# An antibody interface on the *Blochmannia* sulfurtransferase

A glutamate near the end of a helix, flanked by glutamine and tyrosine, marked the site studied on the *Blochmannia* sulfurtransferase. The binder was an antibody Fv. All structures and binding effects were predicted computationally, and none was measured.

Target sequence: MNQDKTNIITDLNGYLINTQDWNEKIAIKLAQSEGIILNSIHWKIIYFVRMFYQEYSMFPKIQTLINIIATQHNQKKGNSRYLIQLFPKKSVAQQIAKIAGLPKPKKCL

Starting Fv: VH: QVQLVESGGGVVKPGGSLRVSCVVSGFTFGYDINHWVRQAPGKGLEWVSSIFSDESYTNYAESVKGRFTISRDNAKNSLYLQMNSLRAEDTAVYYCARVRFLKGGQSALDPWGQGTLVTVSS VL: QAVVTQPPSVSGAPGQRVIISCTGSGSNNGESNSVHWYQQLPGTAPKLLIYGNNYRASGVPDRFSGSKSGTSASLAITGLQAEDEADYYCQSYEKGQPGVFGGGTKLTVL

Structure prediction before any mutation:
């Protein structure tokens, strides 16, 4: 395997420099650097924010991510506490964007 | 299996209005993105508009801004395109399409409906 | 406003190889992210063929392949068959303007 030839090029804050280099293997490595083992719900959120960014050049509202969990997984877990359990650093949006290989969100909310 | 079926096409005079619809089946409307793409007879594909499922995010081609409004009704699994101030150059087959999540974090239009013809003619 | 250019037509004999180009211009300074390809058989809706420059959609034979270098993308079709006769469209995603289609290329199988 040529895995040691796969270079992840990030800025000083850990954001992927070239979004086109992103793939699922890179996402796992970015998540590991954030202390996260990706599960199926992590992946749903990651794919959604990448699709949304492709279409709108912006990060979706956090409430939209909460609603996705509520409607597509478990209505009782459709809340900000569960989202923070999935992505436990202070800026959930920044942590998701980093793992999804997207630019840093403009607001740290 | 996801299917999209357009309807509401017809003949309308310049300056008139028409609404085309797209009914989605085999998929529960959730947090997804839908597009309208049109094709004038004998011509290429032209992107028209997109909408996110909660209607907070819409986008329009410059050629239709101010005249066309995209909307959706999630309870009816339906996507709409309201077309006002129609012009001859709006004559086309109108397709609805769904953005699909794909390998490598890519997304593209899959599937497409079969289209509905709008003719703007005096 | 982004402009994406395709040749209006290409042709080839059965079994041959053809290449359809998709060339960006204007403000594409190497930030173009993805090119998708659609096949439109006569009288039908478009169908996804290639996405993300080089991934094949489900059910697409490996004789269809895509590539991208800088602002230029290519669809290659090898082992050309009569049923490949169709219109082919590239779609380029540029920042702020999703869904820019090329003008389309009519493929004729001789």
């Amino acid at each position: 395997m040529n895995q040691d030839k796969t270079n992840i090029i990030t800025d000083l804050n850990g954001y992927l420099i070239n979004t086109q280099d992103w793939n699922e293997k890179i996402a796992i490595k970015l998540a590991q650097s954030e202390g996260i083992i990706l599960n199926s719900i992590h992946w749903k959120i990651i794919y959604f924010v990448r699709m949304f960014y492709q279409e709108y050049s912006m990060f979706p509202k956090i409430q939209t991510l909460i609603n996705i969990i509520a409607t597509q997984h478990n209505q009782k877990k459709g809340n900000s506490r569960y989202l923070i359990q999935l992505f436990p650093k202070k800026s959930v949006a920044q942590q998701i964007a980093k793992i999804a290989g997207l630019p840093k969100p403009k607001k740290c909310l | 299996q996801v299917q999209l079926v357009e309807s509401g096409g017809g003949v309308v005079k310049p300056g008139g209005s028409l609404r085309v619809s797209c009914v989605v089946s085999g998929f529960t409307f959730g947090y997804d993105i839908n597009h309208w793409v049109r094709q004038a007879p004998g011509k290429g594909l032209e992107w028209v508009s997109s909408i996110f499922s909660d209607e907070s995010y819409t986008n329009y081609a410059e050629s239709v801004k101010g005249r066309f409004t995209i909307s959706r009704d999630n309870a009816k699994n339906s996507l709409y395109l309201q077309m006002n101030s129609l012009r001859a150059e709006d004559t086309a087959v109108y397709y609805c399409a769904r953005v699909r999540f794909l390998k490598g974090g890519q997304s593209a239009l899959d599937p497409w409906g079969q289209g509905t013809l709008v003719t703007v003619s005096s | 406003q982004a402009v994406v250019t395709q040749p209006p037509s290409v042709s080839g004999a059965p079994g041959q190889r053809v290449i359809i180009s998709c060339t960006g211009s204007g403000s594409n300074n190497g930030e173009s992210n993805s090119v998708h390809w659609y096949q439109q058989l006569p009288g039908t809706a478009p169908k996804l063929l290639i996405y993300g420059n080089n991934y094949r959609a489900s059910g697409v034979p490996d004789r269809f392949s895509g590539s991208k270098s800088g602002t230029s993308a290519s669809l290659a079709i090898t082992g050309l068959q009569a049923e490949d006769e169709a219109d082919y469209y590239c779609q380029s995603y540029e920042k702020g303007q999703p869904g820019v289609f090329g003008g389309g290329t009519k493929l004729t199988v001789l």

Numbering runs sequentially along each chain. Binder residues carry the prefix VH or VL, and unprefixed residues belong to the target. Each mutant was built on, and compared with, the best design so far, termed the reference.

## The surface around target Glu55

The first mutant combined VH p.Ile33Tyr and VH p.Gln106Glu. The isoleucine had rested against Met51, Glu55 and Tyr56, while the glutamine grazed Gln54. The predicted grip on the target loosened greatly, and the starting design remained the reference. No reliable pose emerged, so new contacts could not be assigned. Crowding by the tyrosine was plausible, although the added charge could also have contributed.

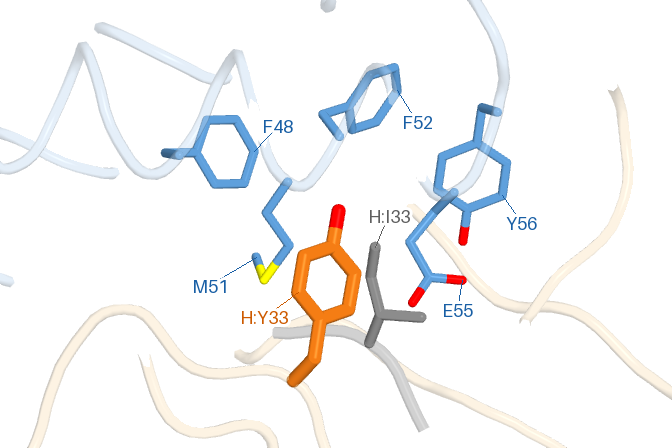
VH p.Ile33Tyr near Met51, Glu55 and Tyr56, with the old side chain gray, the new one orange and target residues blue. In every panel, a dashed line is a polar contact in that particular model; only those that persist from model to model count as bonds in the text.

VH p.Gly30Leu and VH p.Ser50His replaced small residues that only brushed Gln72 and Tyr56, respectively. The modelled complex seemed more tightly bound, and this mutant became the reference. The histidine hydrogen-bonded to Glu55 and packed against both it and Tyr56, whereas the leucine merely grazed Thr71. An imidazole can donate to a carboxylate while filling space beside an aromatic ring, making histidine the likelier contributor, though neither substitution was tested alone.

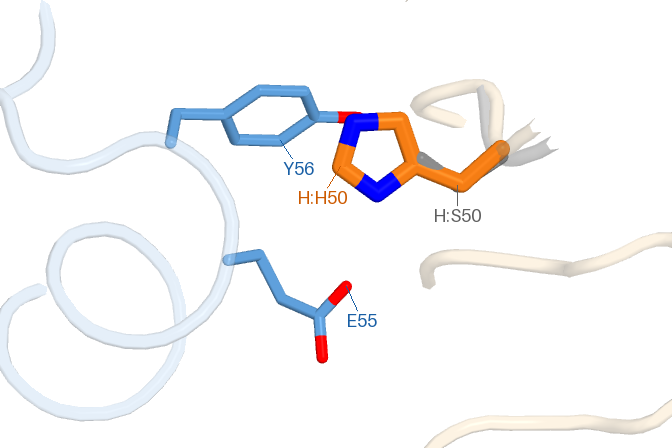
VH p.Ser50His beside Glu55 and Tyr56.

VL p.Glu31Gly was paired with VL p.Tyr93His. The glutamate had no persistent partner, while the tyrosine lay against Gln54 and hydrogen-bonded to Glu55. The predicted interaction was neither stronger nor weaker, and the reference stood. The glycine remained unengaged, and the histidine kept only the Gln54 contact. The lost bond was perhaps dispensable because VH His35 and VH His50 already served Glu55.

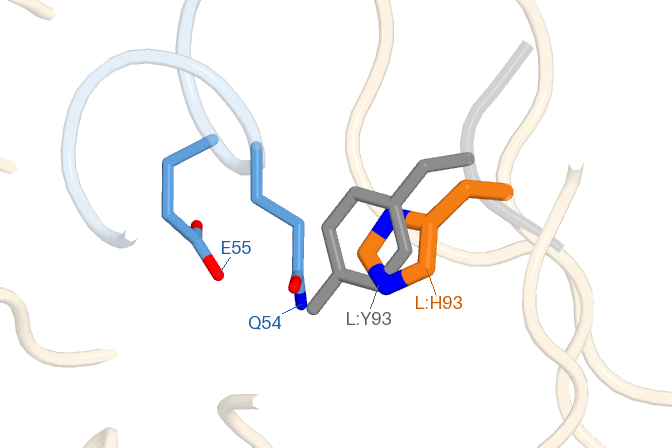
VL p.Tyr93His beside Gln54 and Glu55.

## The aromatic face of the helix

VH p.Phe52Leu and VL p.Glu31Arg followed. The phenylalanine had packed against Phe48, Tyr56 and Thr64, with a backbone hydrogen bond to Tyr56, and the glutamate was still unpartnered. This mutant won on predicted affinity and became the reference. The leucine retained the Phe48 contact and backbone bond, the arginine reached Pro103, and VH Tyr57 gained a hydrogen bond to the Lys61 backbone. A smaller hydrophobe may have fitted more comfortably among the target's rings, but the arginine could equally have been responsible.

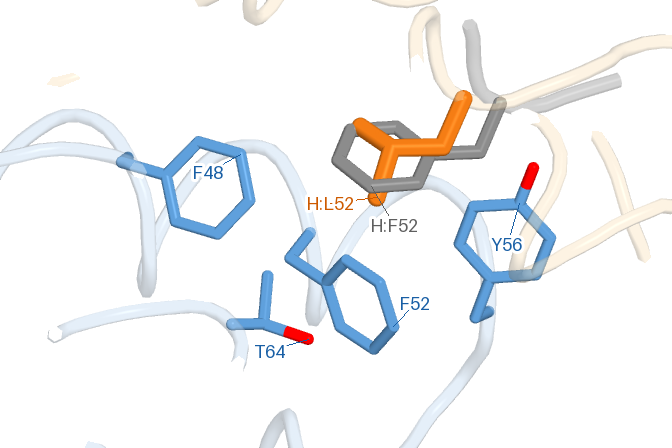
VH p.Phe52Leu among Phe48, Phe52, Tyr56 and Thr64.

VH p.Asp54Leu and VH p.Phe101Val removed an aspartate that skimmed Asn67 and a ring that lay against Tyr47, Phe48 and Met51. Carrying these, the Fv was predicted to be a stronger binder, and both were retained. The leucine found no stable partner, and the valine touched Tyr47 and Met51. VH Leu52 gained packing on Phe52, although several contacts lapsed, including the Lys61 bond. Relieved crowding or removal of a poorly paired charge might have helped, but the contacts did not settle the question.

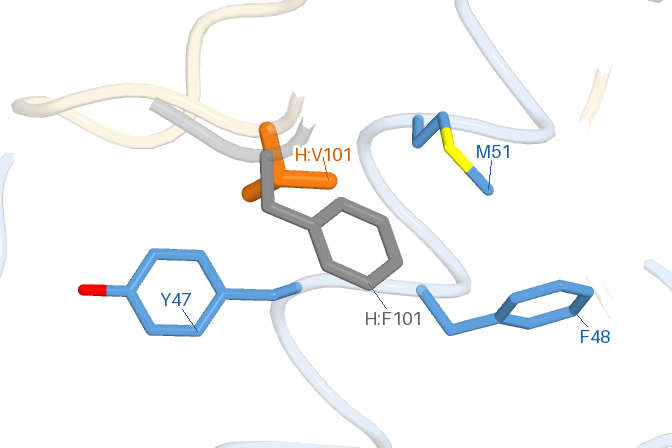
VH p.Phe101Val beside Tyr47, Phe48 and Met51.

VH p.Val101Ile enlarged that valine on Tyr47 and Met51, while VL p.Gly30Phe altered a position without steady contacts. The computed grip neither tightened nor loosened, and neither substitution was kept. The isoleucine had the same partners as valine, and the phenylalanine only brushed Gln20. The extra bulk apparently found little further surface to cover.

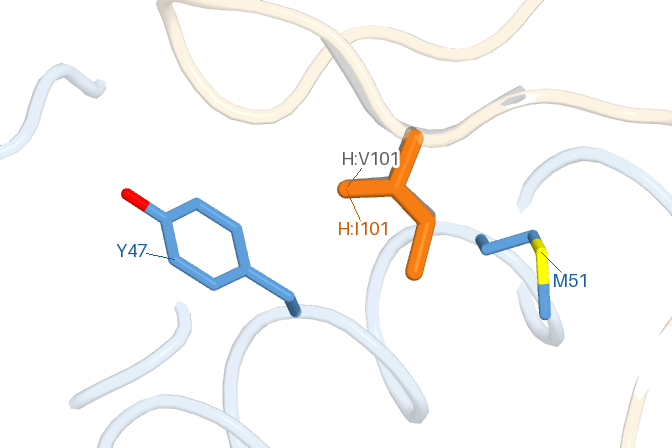
VH p.Val101Ile against Tyr47 and Met51.

VH p.Leu52Trp was combined with VH p.Asn59Lys. The leucine had contacted Phe48 and Phe52 and bonded through its backbone to Tyr56, while the asparagine lightly touched Glu55 and Tyr56. The predicted complex seemed more loosely bound, so the reference was unchanged. The lysine stayed marginal. The tryptophan kept leucine's contacts and added packing on Tyr56 and Thr64, but VH Tyr31 lost Thr64. A large ring may have displaced its neighbour, consistent with the earlier leucine result, though the lysine could not be excluded as the cause.

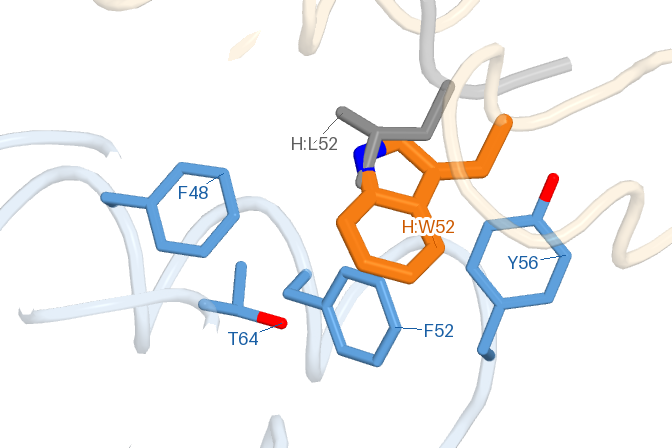
VH p.Leu52Trp among Phe48, Phe52, Tyr56 and Thr64.

## The rim and the loops facing it

VL p.Ser32Gly removed a side chain resting on Gln20, and VL p.Gln97Asn shortened one with no lasting contact. The modelled interaction became neither stronger nor weaker, and the pair was set aside. The glycine formed a backbone hydrogen bond to Gln20, while the asparagine remained free. One modest contact had probably replaced another.

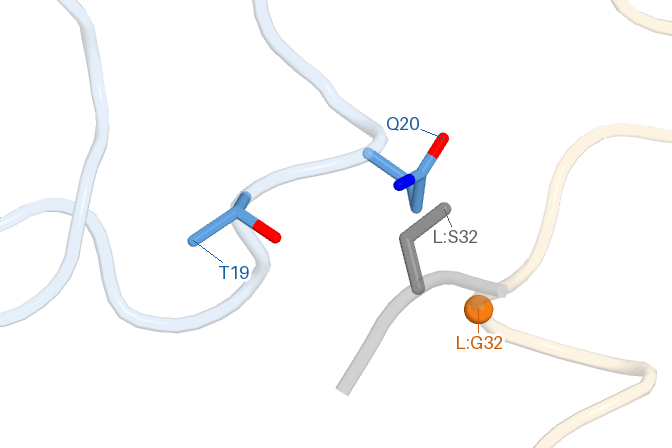
VL p.Ser32Gly near Thr19 and Gln20.

VL p.Ser32Gly, again replacing the serine on Gln20, was next joined by VH p.Gln106His, whose glutamine had grazed Arg50. The mutant tied on predicted affinity and was not adopted. The histidine just reached Gln54, and the glycine now only skimmed Gln20, suggesting that its earlier hydrogen bond was fragile.

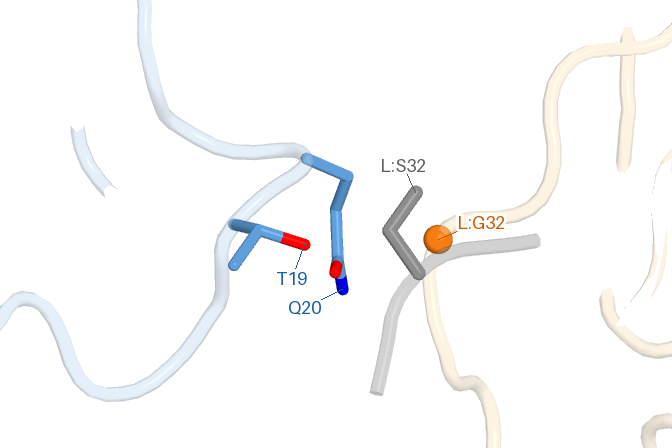
VL p.Ser32Gly alongside Thr19 and Gln20.

VH p.Ile51Phe, at a position in slight contact with Tyr56, accompanied VH p.Val101Ile on Tyr47 and Met51. The Fv was expected to bind no differently from the reference, which was retained. Neither residue gained a partner. Valine and isoleucine again appeared interchangeable at VH position 101.

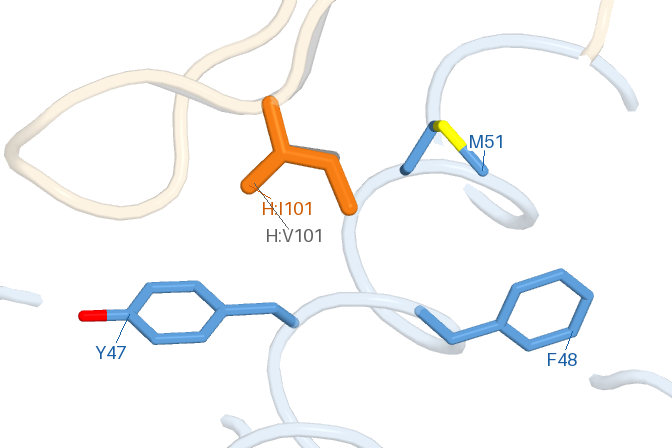
VH p.Val101Ile near Tyr47, Phe48 and Met51.

VH p.Glu55Gln and VH p.Tyr57Phe came next. The glutamate had packed on Thr64 and hydrogen-bonded to Asn67, while the tyrosine lay against Phe52, Tyr56 and Met58, its backbone bonded to Tyr56. The predicted grip was essentially unaltered, as was the reference. The glutamine bonded to Thr64 instead, and the phenylalanine kept all but the Phe52 contact. Neither the charge nor the hydroxyl seemed essential.

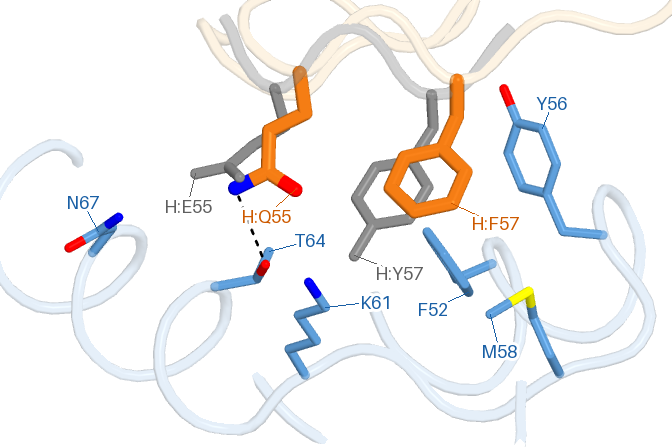
VH p.Glu55Gln and VH p.Tyr57Phe near Phe52, Tyr56, Met58, Lys61, Thr64 and Asn67.

VH p.Leu30Val shortened a residue by then resting on Thr71, and VH p.Lys103Asp reversed a charge at the fringe of Glu24. The modelled complex seemed just as tightly bound, and neither was carried forward. The valine grazed Thr71 and Gln72, and the aspartate still brushed Glu24. Solvent exposure may have softened any repulsion between the acids.

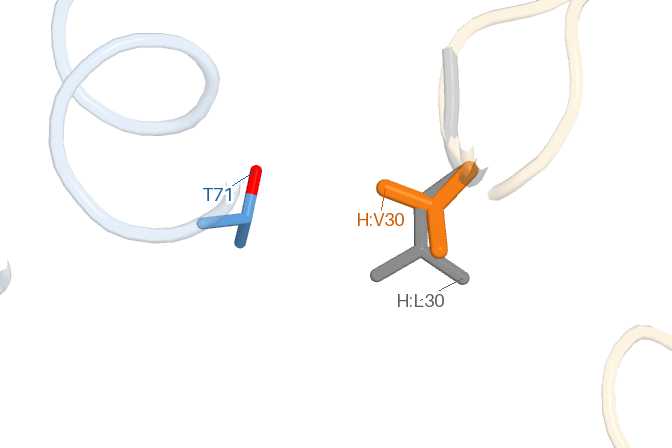
VH p.Leu30Val beside Thr71.

VL p.Ser34Val changed an unengaged serine, while VL p.Tyr93Phe altered the tyrosine that packed on Gln54 and Glu55 and hydrogen-bonded to the latter. The computed interaction was about as strong as before, leaving the reference in place. The valine lightly touched Gln20, and the phenylalanine kept only Gln54, again implying that the hydroxyl was expendable.

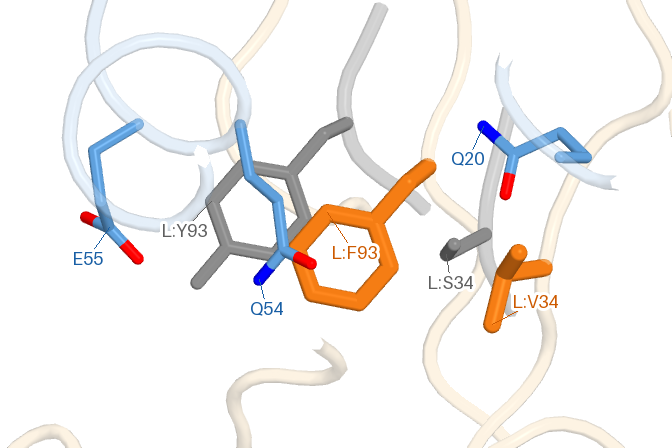
VL p.Ser34Val and VL p.Tyr93Phe near Gln20, Gln54 and Glu55.

VH p.Gly104Ala modified a glycine whose backbone bonded to Glu24, and VL p.Tyr93Leu replaced the same tyrosine on Gln54 and Glu55. This mutant drew level on predicted affinity and was not retained. The alanine preserved the backbone bond and touched Asn23, while the leucine packed on Gln54 alone. Covering Gln54 apparently required no aromatic ring.

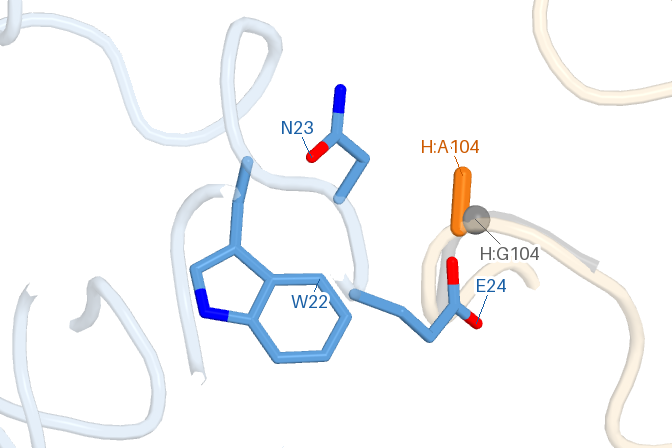
VH p.Gly104Ala near Trp22, Asn23 and Glu24.

## What the target asked of a binder

The best design carried VH p.Gly30Leu, p.Ser50His, p.Phe52Leu, p.Asp54Leu and p.Phe101Val, together with VL p.Glu31Arg. Its interface was modelled with confidence, and its predicted binding far surpassed that of the starting Fv.

Final Fv: VH: QVQLVESGGGVVKPGGSLRVSCVVSGFTFLYDINHWVRQAPGKGLEWVSHILSLESYTNYAESVKGRFTISRDNAKNSLYLQMNSLRAEDTAVYYCARVRVLKGGQSALDPWGQGTLVTVSS VL: QAVVTQPPSVSGAPGQRVIISCTGSGSNNGRSNSVHWYQQLPGTAPKLLIYGNNYRASGVPDRFSGSKSGTSASLAITGLQAEDEADYYCQSYEKGQPGVFGGGTKLTVL

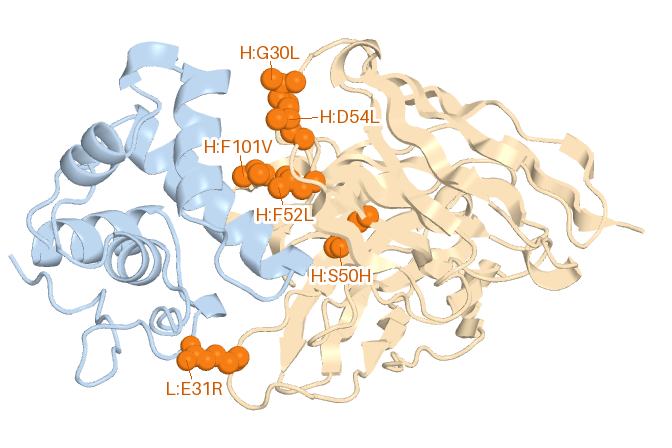
The final complex, with the target pale blue, the binder pale orange and side chains differing from the start as orange spheres.

Because substitutions came in pairs, individual preferences remained inferences. The predictions favored hydrogen-bond donors around Glu55, supplied by VH His35 and VH His50. They also favored moderately sized aliphatic residues against the hydrophobic face formed by Tyr47, Phe48, Met51, Phe52 and Tyr56: VH Ile33, VH Leu52, and valine or isoleucine at VH 101. An aromatic ring at VH 57 covered Tyr56 and Met58, VH Tyr31 lay along Thr64, Asn67 and Ile68, and the CDR-H3 backbone bonded to Glu24, Arg50 and Gln54.

VL position 93 accepted varied side chains that covered Gln54, and changes near Gln20 and Glu24 offered no clear predicted gain. The models argued chiefly against large aromatic residues at VH 33 and VH 52, where added bulk accompanied weaker predicted binding.